Mutating an antibody against an EthD domain-containing protein

The target is an EthD domain-containing protein from saccharomyceta: MSFNLLILYACHDDAKFDMQYYLHVHMPLVERYWRPAGLLGWKVIEFGAHHQSGDYAGCPPPRIANLMTWEDEESYCAASKGPGASEICADAMTFSNRKPIFITGTTVDMG

The starting binder is an antibody Fv: VH: EVQLVQSGAEVKKPGESLKISCKGSGYTFTRTTIGWVRQMPGKGLEWMGIIKLHIDDIRYSPSFQGQVTISADKSISTAYLQWSSLKASDTAMYYCARLGIPAIKESFWGQGTLVTVSS VL: DIQMTQSPSSLSASVGDRVTITCRASQSDLVTLNWYQQKPGKAPKLLIYASSNLQSGVPSRFSGSGSGTDFTLTISSLQPEDFATYYCQQSDYNLYTFGQGTKVEVK

Backbone model:
Amino acid sequence: MSFNLLILYACHDDAKFDMQYYLHVHMPLVERYWRPAGLLGWKVIEFGAHHQSGDYAGCPPPRIANLMTWEDEESYCAASKGPGASEICADAMTFSNRKPIFITGTTVDMG
Amino acid sequence: EVQLVQSGAEVKKPGESLKISCKGSGYTFTRTTIGWVRQMPGKGLEWMGIIKLHIDDIRYSPSFQGQVTISADKSISTAYLQWSSLKASDTAMYYCARLGIPAIKESFWGQGTLVTVSS
Amino acid sequence: DIQMTQSPSSLSASVGDRVTITCRASQSDLVTLNWYQQKPGKAPKLLIYASSNLQSGVPSRFSGSGSGTDFTLTISSLQPEDFATYYCQQSDYNLYTFGQGTKVEVK
């Protein structure tokens, strides 16, 4: 069963996010370290303002998400503490002025 | 070649204004982060604040919020640090630094600007 | 605010010694921890970024380690050019902070 990391960005009214840097610099860095470590794929989603509603645990709705799919939880946990993890984490301050939210979970079913 | 070149040393009196500069070359200035660091005589390093040029975000260390202004002119690849009214306690060396992405970049600091504020 | 405390404030060492400098953060929620070297009259030089990553052009005798609140810079065999002041520096999304520095002097 695959394991997922959902990263939420730009959850604040004053959030700033550089999508071009993220896609062309940050994600290649992520792939360099995490693809060999069990990262299967990822999907970057940009949410439209007109389609957002609700309140996320005292945080404004996110504007960007990245759903990262892993071989299993063990692979994700090892990668998150392994080579490149500190570098990937630090790089986030380059493209975002706000701390992202990390949410993890196991795939239960697929349509 | 990446370079940060700062404006020359300044001798000022208390109450005067001052704007010092940090000009970048050899890289895409508008897609970087520039930070300002103070070093008082015989003392350690203190971060004053940063400007993230690619997202137009400025953040100040709490000790410096309201005390200085950080700005940039992207058309000439130059960052600035500015005082409206200098104090004798502002006497220090001021460095600008390109805060790099973590991957494989050399450290890039300006040569420093010595500011002396005395009666 | 995250405060950074370095230990020791200064130390005396001989060429060839193994030197260890520690840095403790007041909170564990910092994003990254860097190490800088500064010699008199010179701008600081980045040695280690993101706790343990060696900056390009920095000799392999320098290494960094640690996580949470406790971080260490190690010089495995001190060289004459390593006598300098060393600073740790933390970053998070709101604040950047240096430790007070550690002066490494010739014994």

Each chain is numbered sequentially. Antibody residues are labelled heavy or light, and unlabelled residues belong to the target. The site includes helical residues Y21, V25, L29 and much of S86 to F95, along with loop residues D14, K16 to D18, and S96 to P100.

Structures and affinity changes here are presumably sensible estimates from a structure prediction model, and none has been measured. Each round mutates the incumbent, the best design so far.

Problem 1. Light N94, in CDR-L3, makes no lasting contact with the target. What does light N94→Q do?

Solution. Affinity is expected to stay about the same, so the starting design remains the incumbent. The glutamine just grazes R98. Heavy R59 gains a salt bridge with D14 and heavy P102 loses contact with E87, with no evident net benefit.

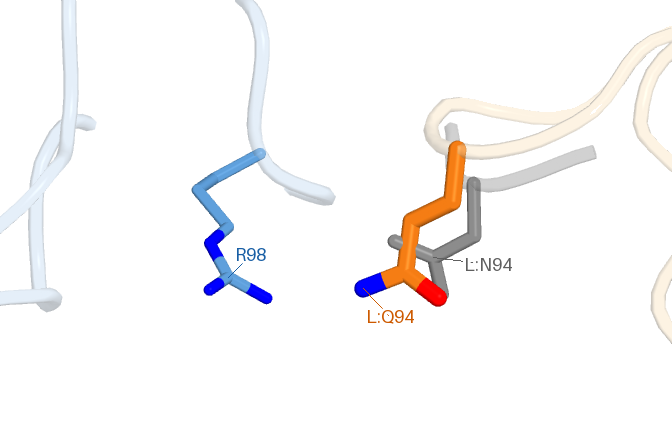
Light N94→Q is shown beside R98, with the old side chain gray, the new one orange and the target blue. Each close-up shows one of several predicted models, with close polar atoms joined by dashes; the text follows the consensus of the predictions, so the two can differ.

Problem 2. Light V31, in CDR-L1, rests against C89 and M93. How does light V31→F fare?

Solution. It is expected to reduce affinity and is dropped. The phenylalanine cannot be placed reliably, so contacts offer no explanation. A ring may be too bulky this close to the helix.

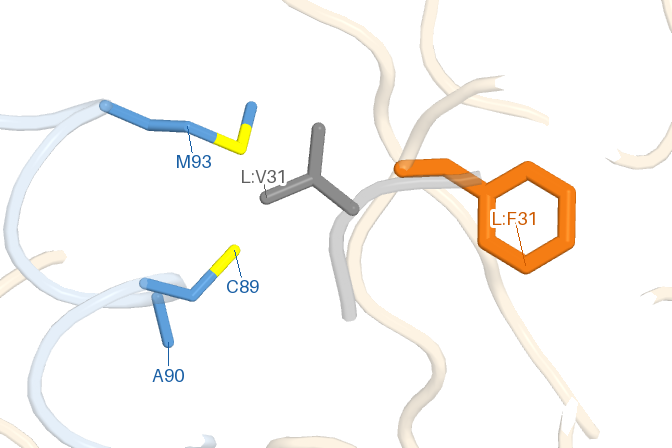
Light V31→F is shown with C89, A90 and M93.

Problem 3. Heavy H54, in CDR-H2, lies against D18 and T94. What follows from heavy H54→N?

Solution. This mutation is expected to enhance affinity and joins the incumbent. Asparagine keeps the contact with D18 and adds hydrogen bonds to it and to the T94 backbone. The compact amide probably meets these polar partners better than the histidine ring does.

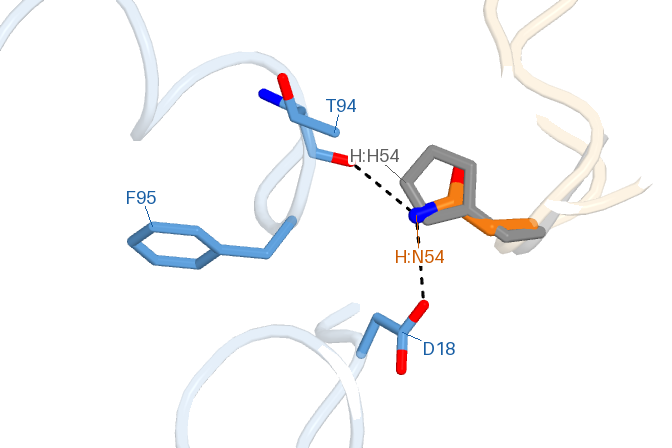
Heavy H54→N is shown with D18, T94 and F95.

Problem 4. Heavy N54 hydrogen-bonds to D18 and the T94 backbone, while heavy R59, also in CDR-H2, sits near the like-charged R98. What is the effect of heavy N54→Y/R59→E?

Solution. The pair is expected to reduce affinity, and the incumbent stands. Glutamate forms a salt bridge with R98, and light D29 gains one with K99. Tyrosine leans on Y21 and T94 but lacks the asparagine's hydrogen bonds. That loss may outweigh the improved charge pairing, though neither mutation is tested alone.

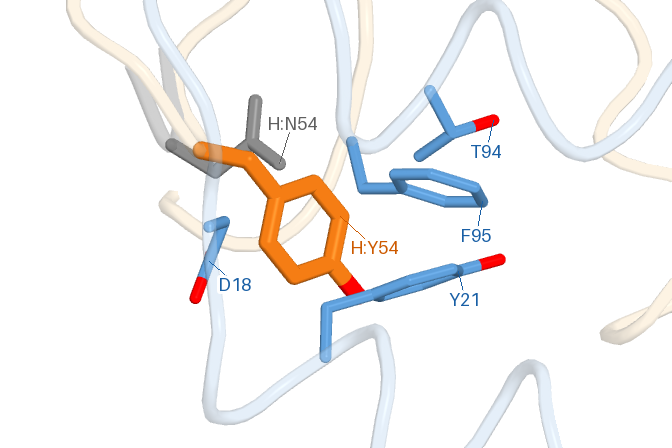
Heavy N54→Y is shown with D18, Y21, T94 and F95.

Problem 5. Heavy I104, in CDR-H3, has no consistent partner on the target. What does heavy I104→N do?

Solution. Little change in affinity is expected, and it is not kept. Asparagine finds no partner either, suggesting that this position lies outside the interface. Heavy P102 loses contact with E87 and D91 at no apparent cost.

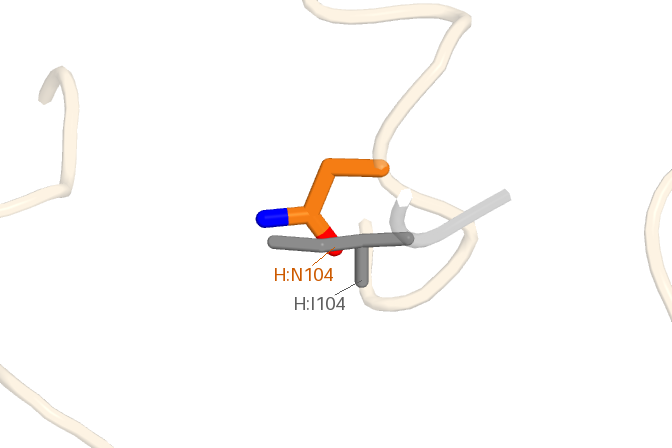
Heavy I104→N is shown with no target residue near enough to draw.

Problem 6. Light Y93, in CDR-L3, lies along A92, M93 and S96 to P100. How does light Y93→F compare?

Solution. The incumbent stays, since affinity is expected to be much the same. Phenylalanine reaches the same residues, so the ring appears to do the work without the hydroxyl.

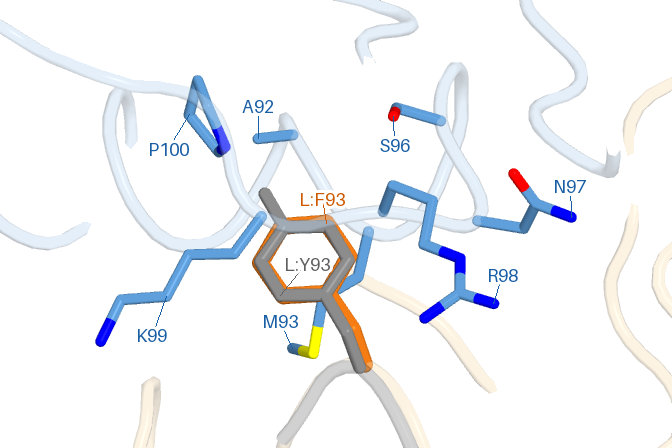
Light Y93→F is shown with A92, M93 and S96 to P100.

Problem 7. Light N94 still has no regular contact. What does light N94→Q do with heavy N54 in place?

Solution. Affinity is expected to hold level, and the mutation is set aside. Glutamine now hydrogen-bonds to the N97 backbone, and heavy R59 again pairs with D14. Such bonds may gain little if they merely replace bonds to water.

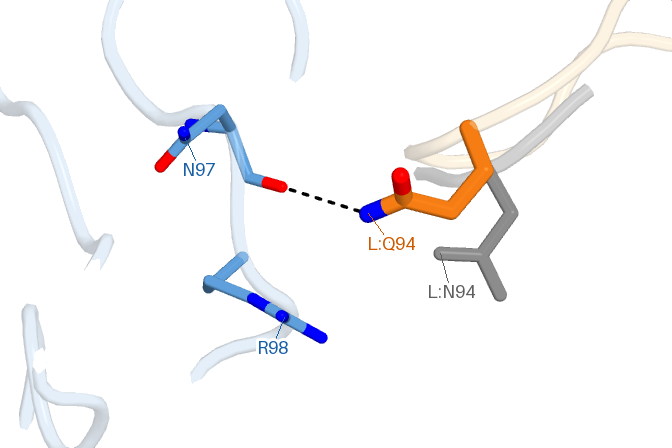
Light N94→Q is shown with N97 and R98.

Problem 8. Heavy P102, in CDR-H3, contacts E87, A90 and D91, while light T32, in CDR-L1, brushes A90 and M93. What comes of heavy P102→A/light T32→V?

Solution. No clear shift in affinity is expected, so neither is retained. Alanine only skims D91, whereas valine settles against A90 and M93, and light V31 regains contact with C89. Packing lost on one chain may be offset on the other.

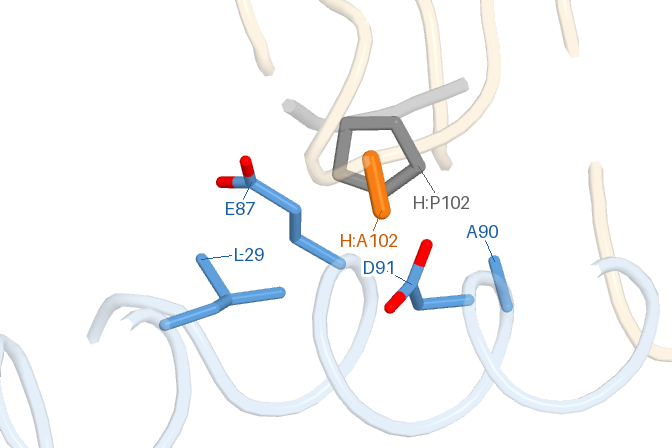
Heavy P102→A is shown with L29, E87, A90 and D91.

Problem 9. Heavy I101, in CDR-H3, lightly touches Y21, D91 and T94, and light V31 contacts M93. How does heavy I101→V/light V31→Y fare?

Solution. Together they are expected to reduce affinity and are discarded. The new valine keeps the same faint contacts, and tyrosine meets C89 and M93. Heavy D57 gains contact with K16, while heavy I55 loses N97. Round 2 makes the ring at light 31 the likelier cause, but the shorter heavy 101 could contribute.

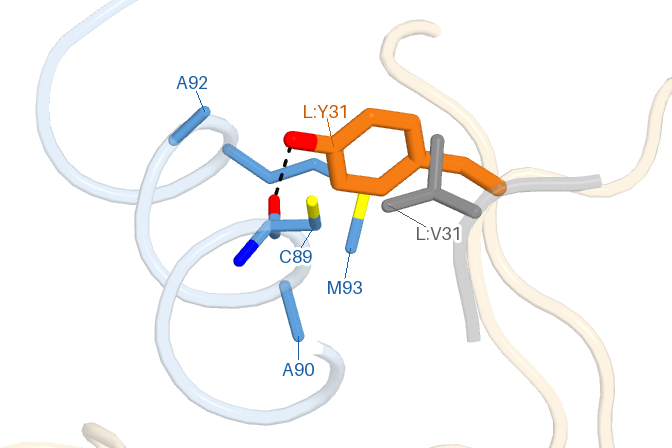
Light V31→Y is shown with C89, A90, A92 and M93.

Problem 10. Heavy K52, in CDR-H2, hydrogen-bonds to the M93 backbone, and heavy G100, in CDR-H3, has no stable contact. What does heavy K52→R/G100→A do?

Solution. The combination is expected to enhance affinity, and both mutations enter the incumbent. Arginine keeps the hydrogen bond, and alanine still has no partner. Elsewhere, heavy P102 reaches L29, light Y49 shifts from E87 to A90, and light N53 meets E87. Arginine may hold the backbone carbonyl more securely, or alanine may stiffen its loop, but their shares cannot be separated.

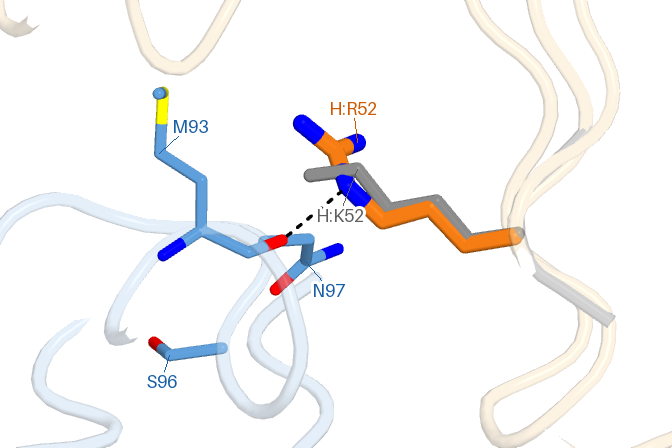
Heavy K52→R is shown with M93, S96 and N97.

Problem 11. Light Y93 still spans A92, M93 and S96 to P100. What does light Y93→F do in this incumbent?

Solution. It is expected to leave affinity essentially unchanged and is not adopted. The ring keeps its contacts, and heavy I55 picks up S96. Again the hydroxyl seems dispensable.

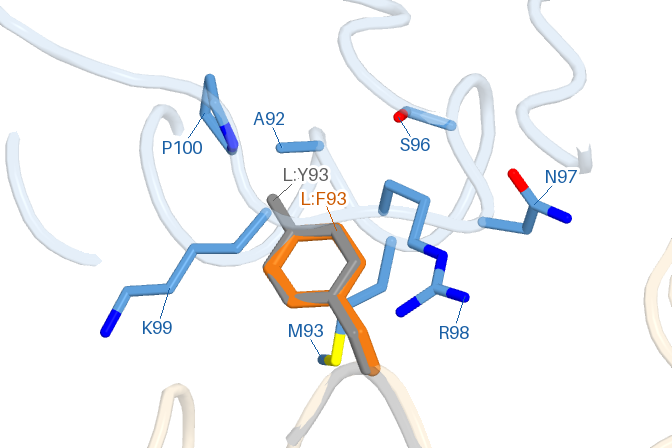
Light Y93→F is shown with A92, M93 and S96 to P100.

Problem 12. Heavy R52 hydrogen-bonds to the M93 backbone. What is the effect of heavy R52→D?

Solution. It is expected to reduce affinity sharply, so arginine stays. No dependable pose emerges for the aspartate. Lysine and arginine are long, positive hydrogen-bond donors, and a short acid presumably can neither reach nor donate to the carbonyl they use.

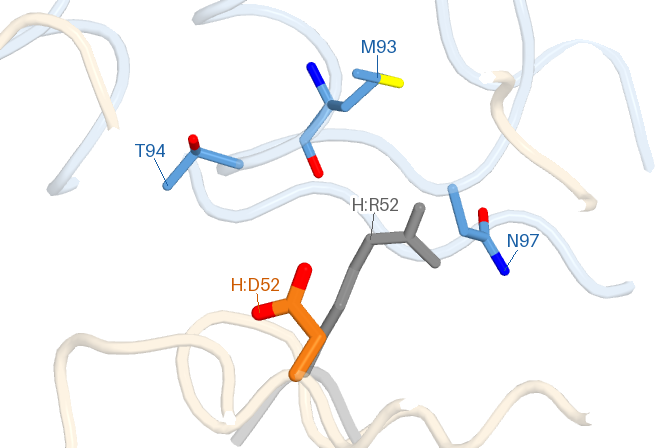
Heavy R52→D is shown with M93, T94 and N97.

Problem 13. Heavy I55, in CDR-H2, contacts K16, F17, D18 and N97. How does heavy I55→L compare?

Solution. The swap is expected to enhance affinity and is carried forward. Leucine keeps those contacts, extends to F95 and S96, and hydrogen-bonds to K16 through its own backbone. Heavy R59 also bonds to the N97 backbone. Leucine is the same size as isoleucine but branches farther out, which probably fits the space between these target loops better.

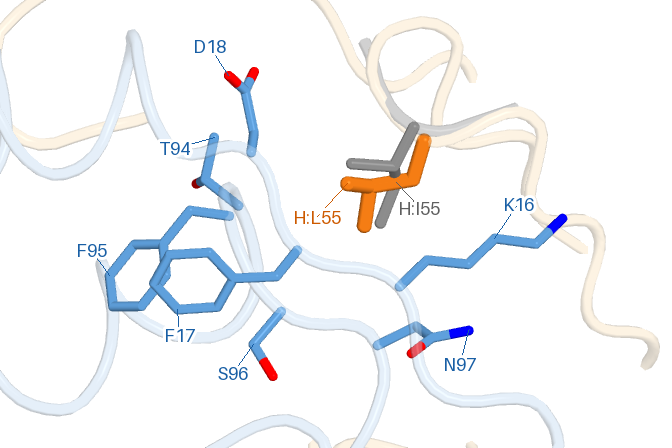
Heavy I55→L is shown with K16 to D18 and T94 to N97.

Problem 14. Heavy L55 sits among K16 to D18 and F95 to N97, with a backbone hydrogen bond to K16. What follows from heavy L55→F?

Solution. This mutation is expected to reduce affinity greatly, and leucine remains. Phenylalanine keeps the same contacts, but neighbouring heavy D56 loses its backbone hydrogen bond to K16. The larger ring may push the loop out of position, although the contacts alone hardly explain so large a drop.

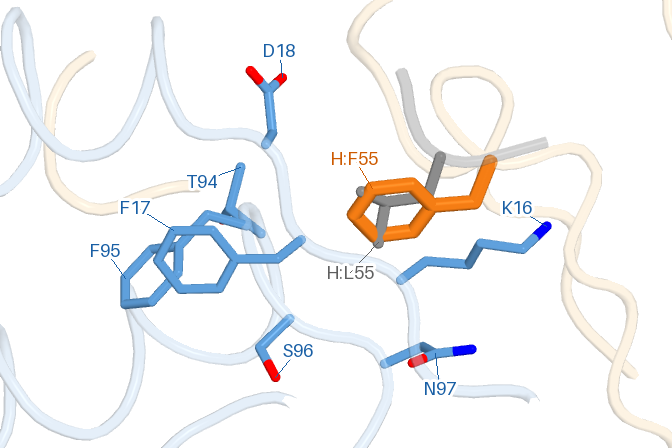
Heavy L55→F is shown with K16 to D18 and T94 to N97.

Problem 15. Light N94 remains without a firm contact. What does light N94→Q do now?

Solution. Once more, similar affinity is expected and the incumbent holds. Glutamine grazes N97 and R98, light T32 gains contact with M93, and heavy R59 loses its bond to N97. This peripheral position seems indifferent to which amide it carries.

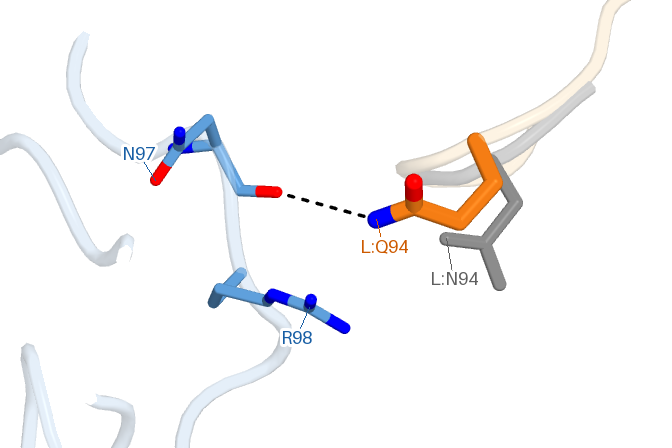
Light N94→Q is shown with N97 and R98.

Problem 16. Heavy T33, in CDR-H1, makes no lasting contact, and light V31 rests against M93. What comes of heavy T33→I/light V31→F?

Solution. These mutations are expected to reduce affinity, and neither is kept. Isoleucine reaches T94, and phenylalanine meets M93 and K99. Light Y49 trades its A90 contact for a hydrogen bond to E87, heavy L55 loses F95, and heavy R59 loses its bond to N97. A ring at light 31 may again disturb the fit, leaving the isoleucine's own effect unknown.

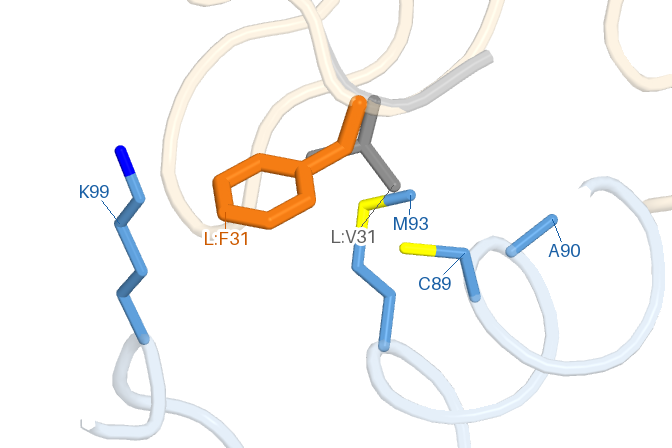
Light V31→F is shown with C89, A90, M93 and K99.

Problem 17. Light S51, in CDR-L2, has no regular partner on the target. What does light S51→D do?

Solution. Affinity is expected to be about the same, so serine stays. Aspartate only just reaches S86, probably too marginally to matter. Heavy I101 loses contact with Y21 and light Y49 with A90, without a clear penalty.

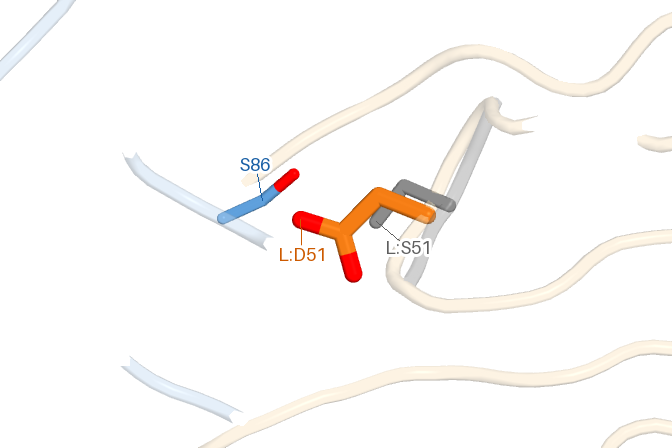
Light S51→D is shown with S86.

The best design is the incumbent from round 13, carrying heavy K52→R/H54→N/I55→L/G100→A: VH: EVQLVQSGAEVKKPGESLKISCKGSGYTFTRTTIGWVRQMPGKGLEWMGIIRLNLDDIRYSPSFQGQVTISADKSISTAYLQWSSLKASDTAMYYCARLAIPAIKESFWGQGTLVTVSS VL: DIQMTQSPSSLSASVGDRVTITCRASQSDLVTLNWYQQKPGKAPKLLIYASSNLQSGVPSRFSGSGSGTDFTLTISSLQPEDFATYYCQQSDYNLYTFGQGTKVEVK

Together these mutations are expected to enhance affinity greatly over the start, and the predicted interface is moderately confident.

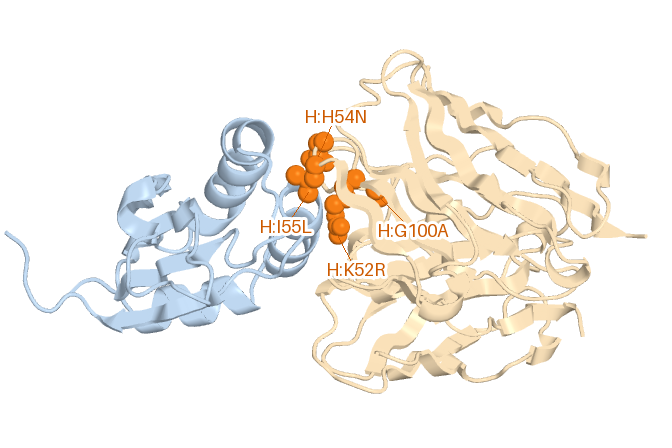
The final complex is shown with the target pale blue, the antibody pale orange and the mutated side chains as orange spheres.

Against this target, the predictions favor a closely fitted CDR-H2. Heavy 52 suits a long, positive donor to the M93 backbone, with arginine favored in combination with heavy A100. Heavy 54 suits a small amide that bonds to D18 and the T94 backbone, and heavy 55 suits leucine, nestled between K16 to D18 and F95 to N97. Heavy I101 and P102 cover the helices. On the light chain, a small hydrophobic residue at 31 meets M93, and either tyrosine or phenylalanine at 93 spans the loop from S96 to P100.

The predictions argue against an acid at heavy 52, rings at heavy 55 or light 31 and, less certainly, tyrosine at heavy 54. The mutations tried at heavy 104, light 51 and light 94 offer little. Added contacts alone do not ensure better predicted affinity, which seems to depend more on side-chain shape and well-placed hydrogen bonds.